Let's begin with the surface our binder covers. It belongs to a bacterial cyclophilin-like domain-containing protein, and it is made mostly of loops, with a few strand residues alongside. It offers aromatic rings, small residues that leave the backbone within reach, and a scattering of polar and charged side chains.

Here is the target: MKINIRVRNEVVTATLIDSKTTQDFISLLPLTLTLEDHANTEKVSDLPRRLSTEDAPSGSDPAVGDIAYYAPWGNLAMYYNDFGYSNGLVILGKIDGDIEALNVPGSVEVTIELRSQ

And here is the starting design, a minibinder of 94 residues: MNILSVTVEAVEDWFNVEVLLTEDGYRYKLRMAFNKKPPFNGEDAKTVPTIKNLKTGEERKIIITFKDLPEEVREEVKKELAKAVAEELERLLQ

Backbone model:
């Protein structure tokens, strides 16, 4: 399952894993979000509602390029640096290729949509 | 160090904790989450303080894990968390 992430005039793609949480995330698409830097490790935004985590692991160790859902606060996160293991973090997928389009100082607006192929 | 507040909110499978404290002209806002289900492993809980310089208003964020917090902070969090656990148990038994 692939998604498009539109950042300013660029489009990056990401590949989602097959899980109930990702299916729930996909049901929200298309989304326009304002991402903000968090801890100099990730871009984050609240989601319009909380996602199902019924089959999710209790936590995850994110890698650079990962897209994740942080269950305690109900936010989306996109990692551009290492952070380490986080309780309640559910990996949704990974950005394909280079993440430099997302590694922009300050707030950035993105549009996320399901890729039709 | 002056702990201004420790609050715990029960949300789904989590106890969400927020600590406000001041030290040496800075204000810290710490957020961490503890799973309601065993094991209650606090060592993996991470906080990302929002640090505000009280003189200039500038904010910065850093990563601190629960186990690396000062003992006074950790003890106050444990105290409030125990209250929240007791309240959750009371709710479930009704």
């Amino acid at each position: 399952m692939k998604i498009n992430i539109r950042v300013r005039n660029e489009v990056v793609t990401a590949t989602l894993i097959d899980s109930k949480t990702t299916q729930d995330f996909i049901s929200l698409l298309p989304l326009t979000l304002t991402l903000e830097d968090h801890a100099n490790t990730e871009k984050v935004s609240d989601l319009p509602r909380r996602l199902s985590t019924e089959d999710a692991p209790s936590g995850s160790d994110p890698a650079v390029g990962d897209i994740a859902y942080y269950a305690p606060w109900g936010n989306l996160a996109m990692y551009y640096n290492d952070f380490g293991y986080s309780n309640g973090l559910v990996i949704l997928g990974k950005i394909d290729g280079d993440i430099e389009a997302l590694n922009v100082p300050g707030s950035v607006e993105v549009t996320i949509e399901l890729r039709s192929q | 160090m002056n702990i201004l507040s420790v609050t715990v909110e029960a949300v789904e499978d989590w106890f969400n904790v927020e600590v406000l404290l001041t030290e040496d002209g800075y204000r810290y806002k710490l957020r961490m989450a503890f799973n309601k289900k065993p094991p209650f492993n606090g060592e993996d809980a991470k906080t990302v303080p929002t640090i505000k310089n009280l003189k200039t208003g500038e904010e910065r964020k850093i990563i601190i894990t629960f186990k690396d917090l000062p003992e006074e902070v950790r003890e106050e969090v444990k105290k409030e968390l125990a209250k929240a656990v007791a309240e959750e148990l009371e709710r479930l038994l009704q």

Every structure and binding effect I describe is a computational prediction rather than a measurement.

At the outset, binder Trp14 lies against the target's Ala71, Pro72, Asn87 and Gly88, and binder Glu12 forms a salt bridge with target Arg50. The binder's Asn16, Arg31 and Ala33 gather around target Trp73, while its Lys46, Val48 and Ile63 meet target Phe83. All mutations are in the binder, and each variant is compared with the best design so far, which I call the parent sequence.

We start with Asn16Gln. The asparagine hydrogen bonds to the backbone of target Pro72 and rests against Trp73. Relative to the parent sequence, this variant is predicted to bind worse. No reliable bound structure emerges, but glutamine carries the same amide one carbon farther out, so it may overshoot that backbone. We keep Asn16.

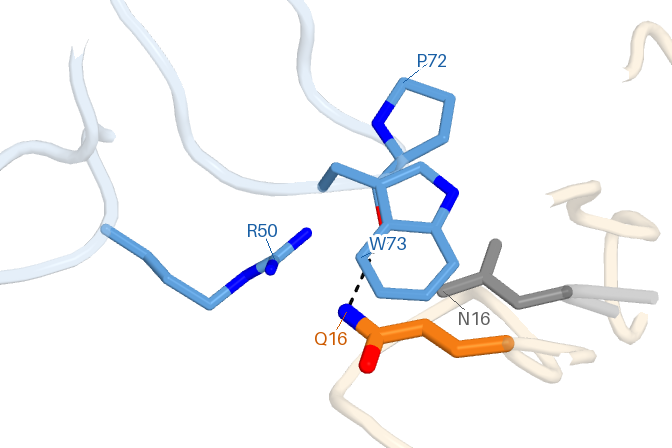
Asn16Gln beside target Arg50, Pro72 and Trp73, with the old side chain gray, the new one orange and target residues blue. Dashes in these pictures mark polar contacts in a single prediction; the text follows the consensus of the predictions, so the two can differ.

Next comes Pro38Glu/Asp44Glu/Val73Leu. Binder Pro38 and Val73 sit in helices with no lasting target contact, and Asp44, in a loop, grazes target Tyr85. Following these mutations, predicted binding is enhanced, and this becomes the parent sequence.

Glu38 now brushes target Asn87, while Glu44 and Leu73 stay clear. The binder shifts, bringing its Val11 onto target Arg50, its Lys61 onto target Ala39, and its Glu59 into a hydrogen bond with target His38. In exchange, binder Lys46 leaves target Phe83 and binder Val48 leaves His38. The new seating may explain the gain, though no single mutation can claim it.

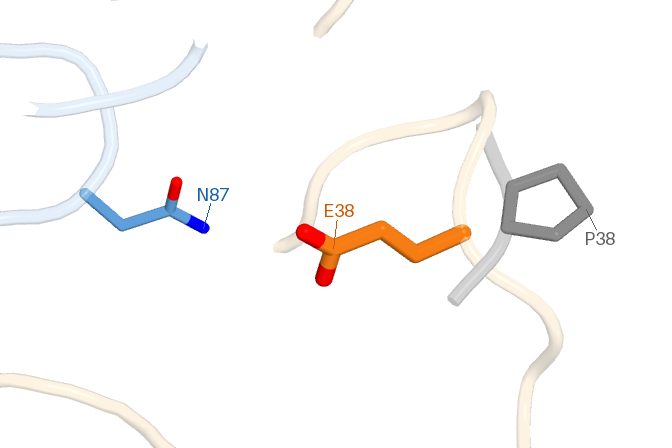
Pro38Glu beside target Asn87.

Now take Glu12Ala/Ala33Tyr/Glu38Ala. Glu12 pairs with target Arg50 from a loop, Ala33 lies in a strand against target Pro72 and Trp73, and Glu38 skims target Asn87. This combination is expected to worsen binding greatly. The binder cannot be placed with confidence; a lost salt bridge or a tyrosine crowding a space suited to alanine could each be responsible.

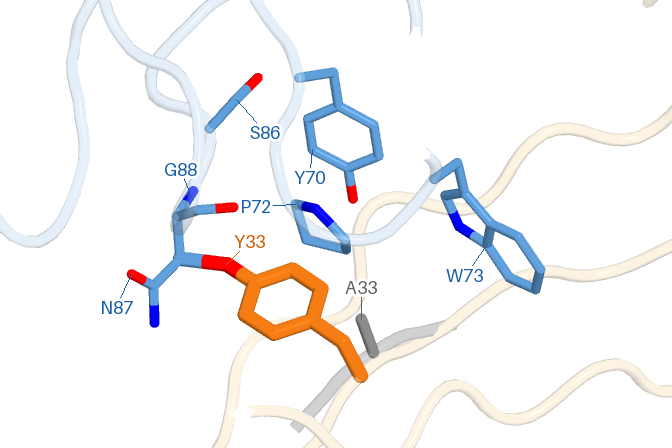
Ala33Tyr among target Tyr70, Pro72, Trp73, Ser86, Asn87 and Gly88.

Val17Tyr changes a strand residue that only just reaches target Trp73. Modelled binding deteriorates after this mutation. The tyrosine finds no stable partner and the binder shifts, separating its Ala33, Glu59 and Lys61 from target Trp73, His38 and Ala39, respectively. Perhaps the larger ring disturbs how the sheet sits.

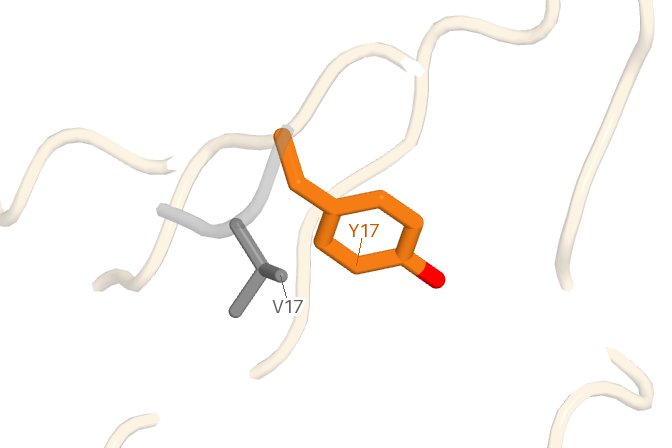
Val17Tyr, with no target residue near enough to draw.

Over in the fifth strand we have Arg60Phe, where the arginine lightly touches target Ala39. Relative to the parent sequence, it is predicted to bind better, and we carry it forward. The phenylalanine touches Ala39 just as lightly, so the contacts don't explain the gain.

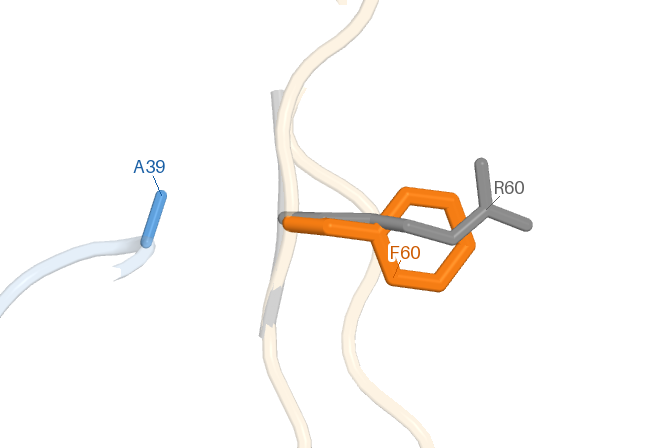
Arg60Phe beside target Ala39.

Arg31Lys swaps one positive side chain for another in the third strand, where the arginine leans on target Trp73. Following the swap, computed binding is enhanced, so Lys31 joins the parent sequence. The lysine still lies on Trp73. Binder Thr50 now reaches that ring as binder Asn16 and Ala33 leave it, and binder Glu59 loses its packing against target His38 but keeps its hydrogen bond. A slimmer side chain may let the sheet settle more comfortably around the tryptophan.

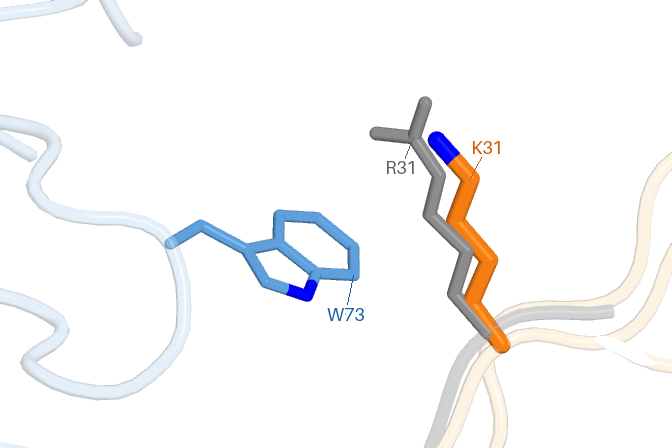
Arg31Lys beside target Trp73.

Consider Glu59Lys, which reverses the charge of the fifth-strand residue that hydrogen bonds to target His38. It is predicted to worsen binding sharply. Lys59 holds nothing on the target, and the binder moves: its Thr50 and Lys61 come off His38, and Thr50 also leaves target Trp73, although its Val48 gains target Ala39. The histidine seems to favor a hydrogen bond acceptor here, which lysine cannot supply.

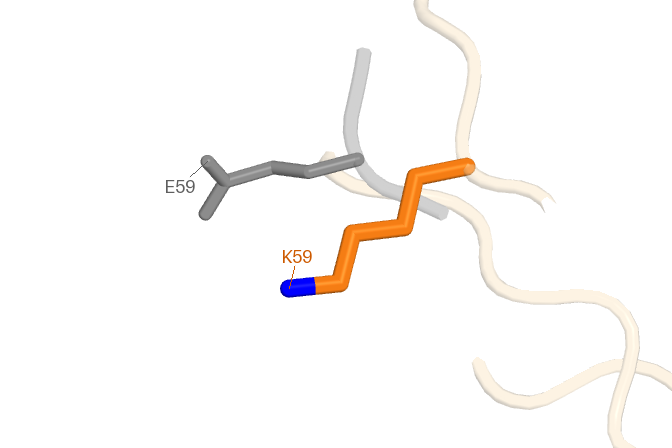
Glu59Lys, with the old binder overlaid on the new pose and no target residue near enough to draw.

In Val11Glu/Ile62Trp, both positions lie in strands. Val11 rests on target Arg50, and Ile62 grazes target Phe83. After these mutations, predicted binding deteriorates badly, and there is no trustworthy complex to inspect. Glutamate near arginine might sound attractive, but both mutations remove branched, strand-friendly side chains, and either could be the trouble.

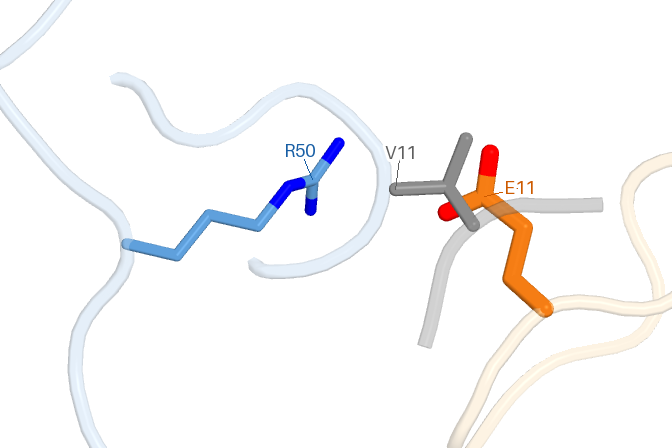
Val11Glu beside target Arg50.

Glu23Phe/Pro39Val alters a strand residue and a helix residue, neither in regular contact with the target. Relative to the parent sequence, this variant is expected to bind better, and we keep both mutations. The new side chains also stay off the target, but binder Glu38 gains a hydrogen bond to target Asn87, and binder Glu59 gains one to the backbone of target Ala39. The effect looks indirect; removing proline might relax the helix, though we can't separate the two mutations.

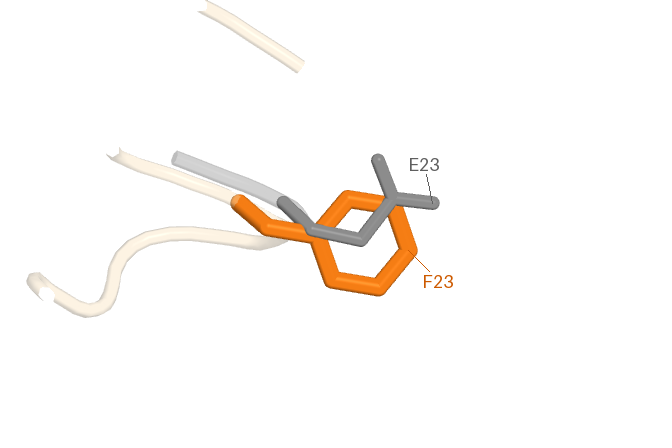
Glu23Phe, with no target residue close enough to show.

Next door in that helix is Phe40Glu, where the phenylalanine has no consistent target partner. Following this mutation, predicted binding is essentially unaltered. Glutamate finds no partner either, which may be why such different chemistry matters so little. Phe40 stays.

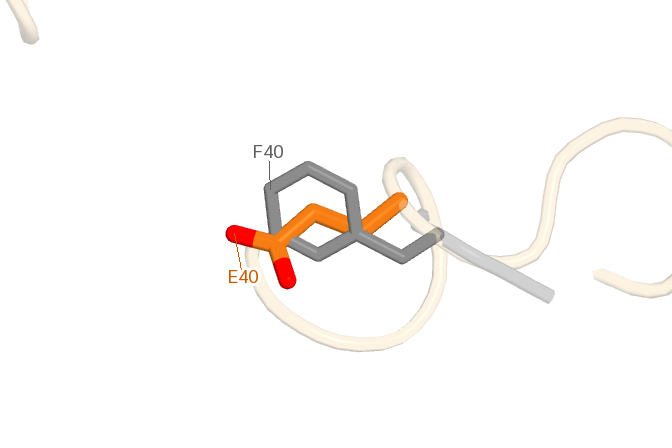
Phe40Glu, with no target residue within drawing range.

Consider now Glu38Arg, in the same helix, which replaces the glutamate hydrogen bonded to target Asn87. In the predictions, it tends to worsen binding. Arginine makes no lasting contact. The missing bond need not be the cause, since the added bulk or positive charge may itself suit this edge of the interface poorly.

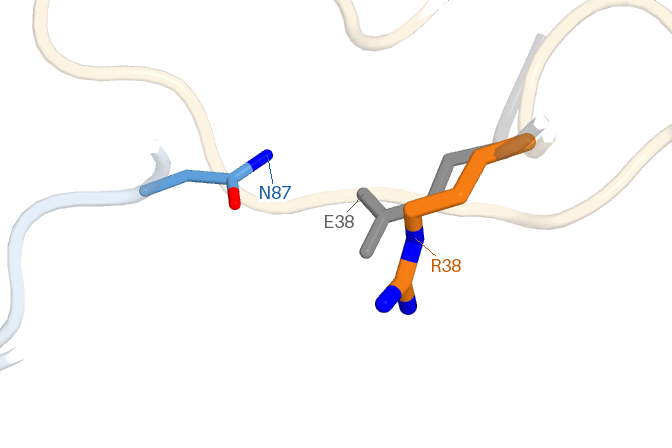
Glu38Arg beside target Asn87.

Lys61Val/Ile63Asn takes us back to the fifth strand. Lys61 lies along target Ala39, Thr41 and Phe83 and forms a salt bridge with target Glu42, while Ile63 covers target Phe83 and Gly84. After this pair, computed binding deteriorates severely.

Val61 keeps Ala39 and Phe83 but loses Thr41 and the salt bridge, and Asn63 falls out of contact. Binder Val48 also leaves target Phe83 and Ser86, and binder Thr50 loses a hydrogen bond to target His38. Giving up both the charge pair and nonpolar cover around Phe83 is the likely cost.

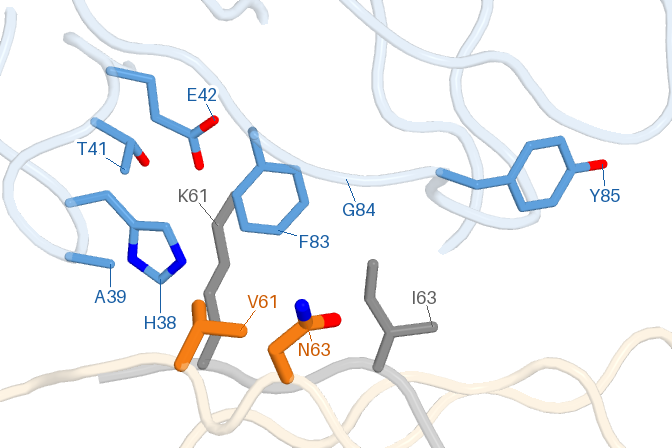
Lys61Val/Ile63Asn among target His38, Ala39, Thr41, Glu42, Phe83, Gly84 and Tyr85.

Glu12Ile/Glu59Thr removes two acids. In the parent sequence, Glu12 rests against target Arg50, and Glu59 hydrogen bonds to target His38 and the backbone of Ala39. Relative to that parent, this variant is predicted to bind far worse. Ile12 lets go of Arg50, while Thr59 keeps only the backbone bond. Binder Thr50 loses its bond to His38 too, though binder Asn16 regains target Trp73. A weaker hold on the histidine would echo Glu59Lys, but the loss at Arg50 may matter as well.

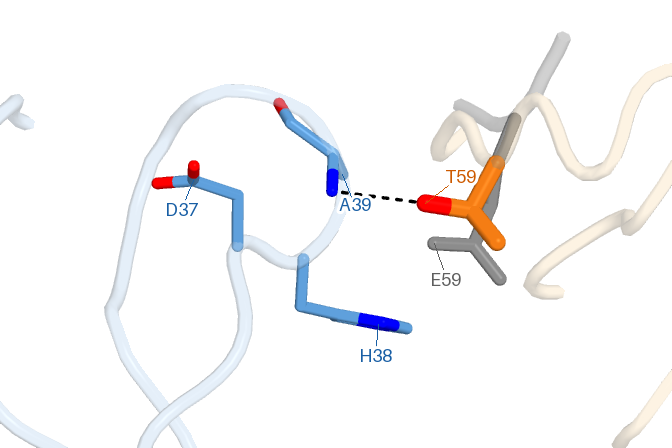
Glu59Thr beside target Asp37, His38 and Ala39.

Lys61His changes only the lysine that runs past target Ala39, Thr41 and Phe83 to pair with Glu42. Following this mutation, modelled binding is reduced. Histidine preserves that packing but offers Glu42 a hydrogen bond in place of a salt bridge. Nearby, binder Thr50 and Glu59 lose their hydrogen bonds to target His38 and Ala39, respectively, and some other packing rearranges. I infer that lysine's reach and dependable charge suit Glu42 better than a shorter, mostly neutral ring.

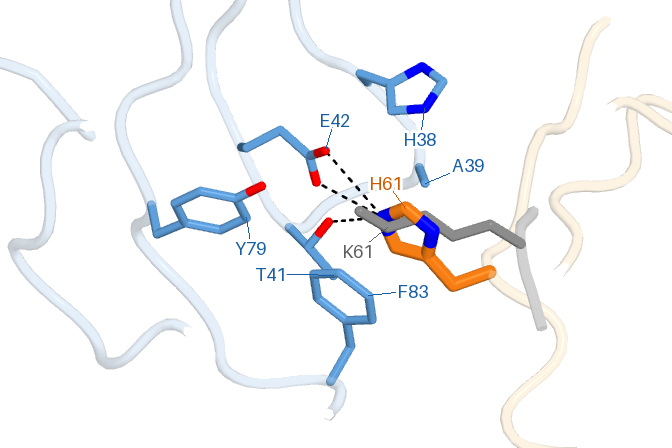
Lys61His among target His38, Ala39, Thr41, Glu42, Tyr79 and Phe83.

Consider Glu38Asn, which puts a neutral amide where the helix glutamate bonds to target Asn87. It is expected to leave binding about the same, and we retain Glu38. Asparagine doesn't maintain the contact, so that bond appears dispensable. This suggests that the earlier penalty came from arginine's own charge or size.

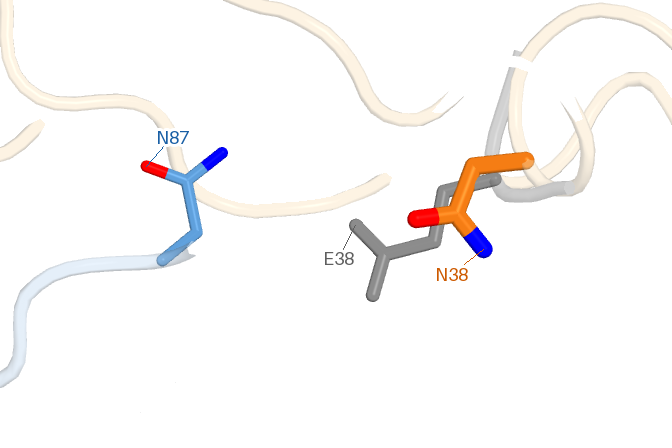
Glu38Asn beside target Asn87.

Glu18Tyr/Pro49Leu/Lys78Glu changes the second strand, fourth strand and second helix, at positions with no persistent target contact. After these mutations, predicted binding improves, and all three enter the parent sequence. None of the new residues engages the target, and binder Thr50 even loses its hydrogen bond to target His38, so the contacts offer no explanation. Replacing a strand proline could steady the sheet, but that is conjecture.

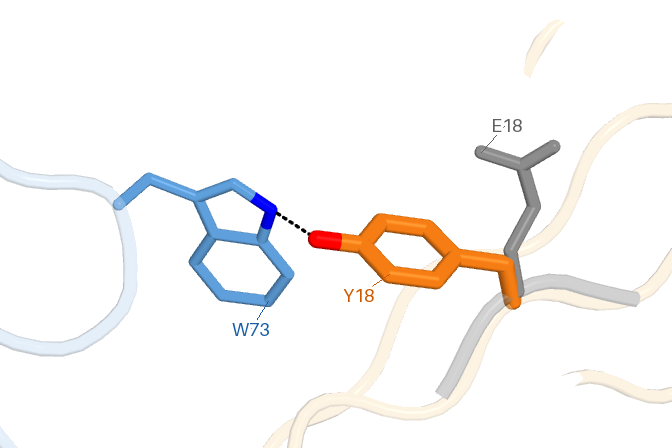
Glu18Tyr with target Trp73.

Phe34Tyr adds a hydroxyl to a third-strand residue that has no settled contact with the target. Relative to the parent sequence, it is predicted to bind about the same. The tyrosine makes no contact either, so the hydroxyl apparently has nothing to add, and Phe34 stays.

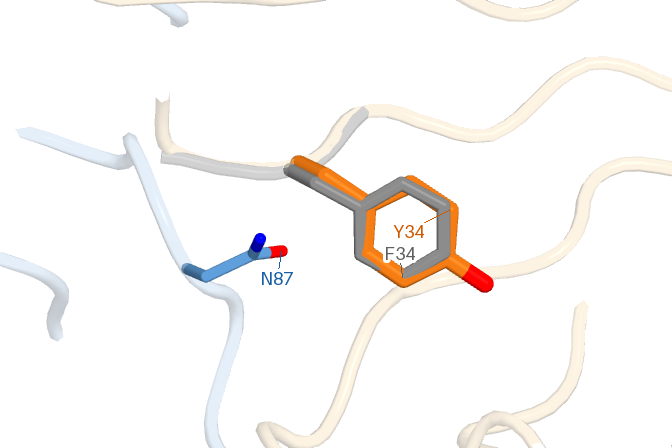
Phe34Tyr with target Asn87.

The best design, then, is the variant that added Glu18Tyr/Pro49Leu/Lys78Glu to Pro38Glu/Asp44Glu/Val73Leu, Arg60Phe, Arg31Lys and Glu23Phe/Pro39Val. It is predicted to bind far better than the starting design, with a confidently modelled interface.

Here is its sequence: MNILSVTVEAVEDWFNVYVLLTFDGYRYKLKMAFNKKEVFNGEEAKTVLTIKNLKTGEEFKIIITFKDLPEELREEVEKELAKAVAEELERLLQ

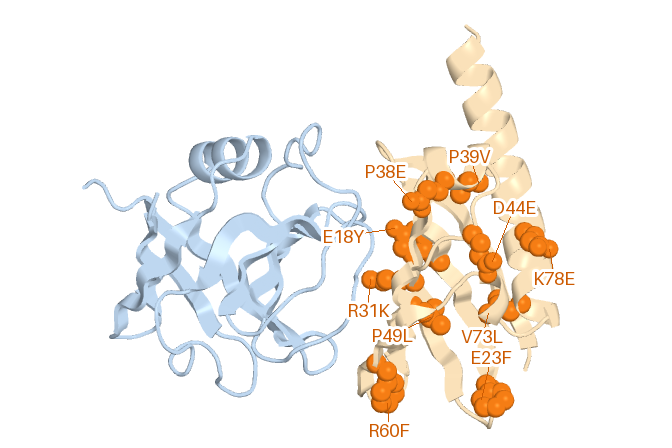
The whole final complex, with the target pale blue, the binder pale orange and side chains that differ from the start as orange spheres.

So what does this target want? The predictions favor a binder sheet with a long, positive side chain at position 61 to reach target Glu42, and an acceptor such as Glu59 for target His38, with binder Thr50 packed alongside. They favor nonpolar cover for target Phe83, supplied by binder Val48 and Ile63. Across the site, the best design keeps its Val11 and Glu12 on target Arg50, its Lys31 on target Trp73, and its compact Asn16 and Ala33 against target Pro72. Binder Trp14 spans the neighboring target loops, though no variant tests it.

The predictions argue against lengthening binder Asn16, putting a bulky ring at position 17, or placing positive charge at 38 or 59. They also disfavor the combinations that strip away the partners of target Arg50, Glu42 and Phe83. And notice that most of the predicted gains come from positions with little or no target contact. What they favor is preserving the chemistry of the contacting side chains while adjusting the scaffold that presents them.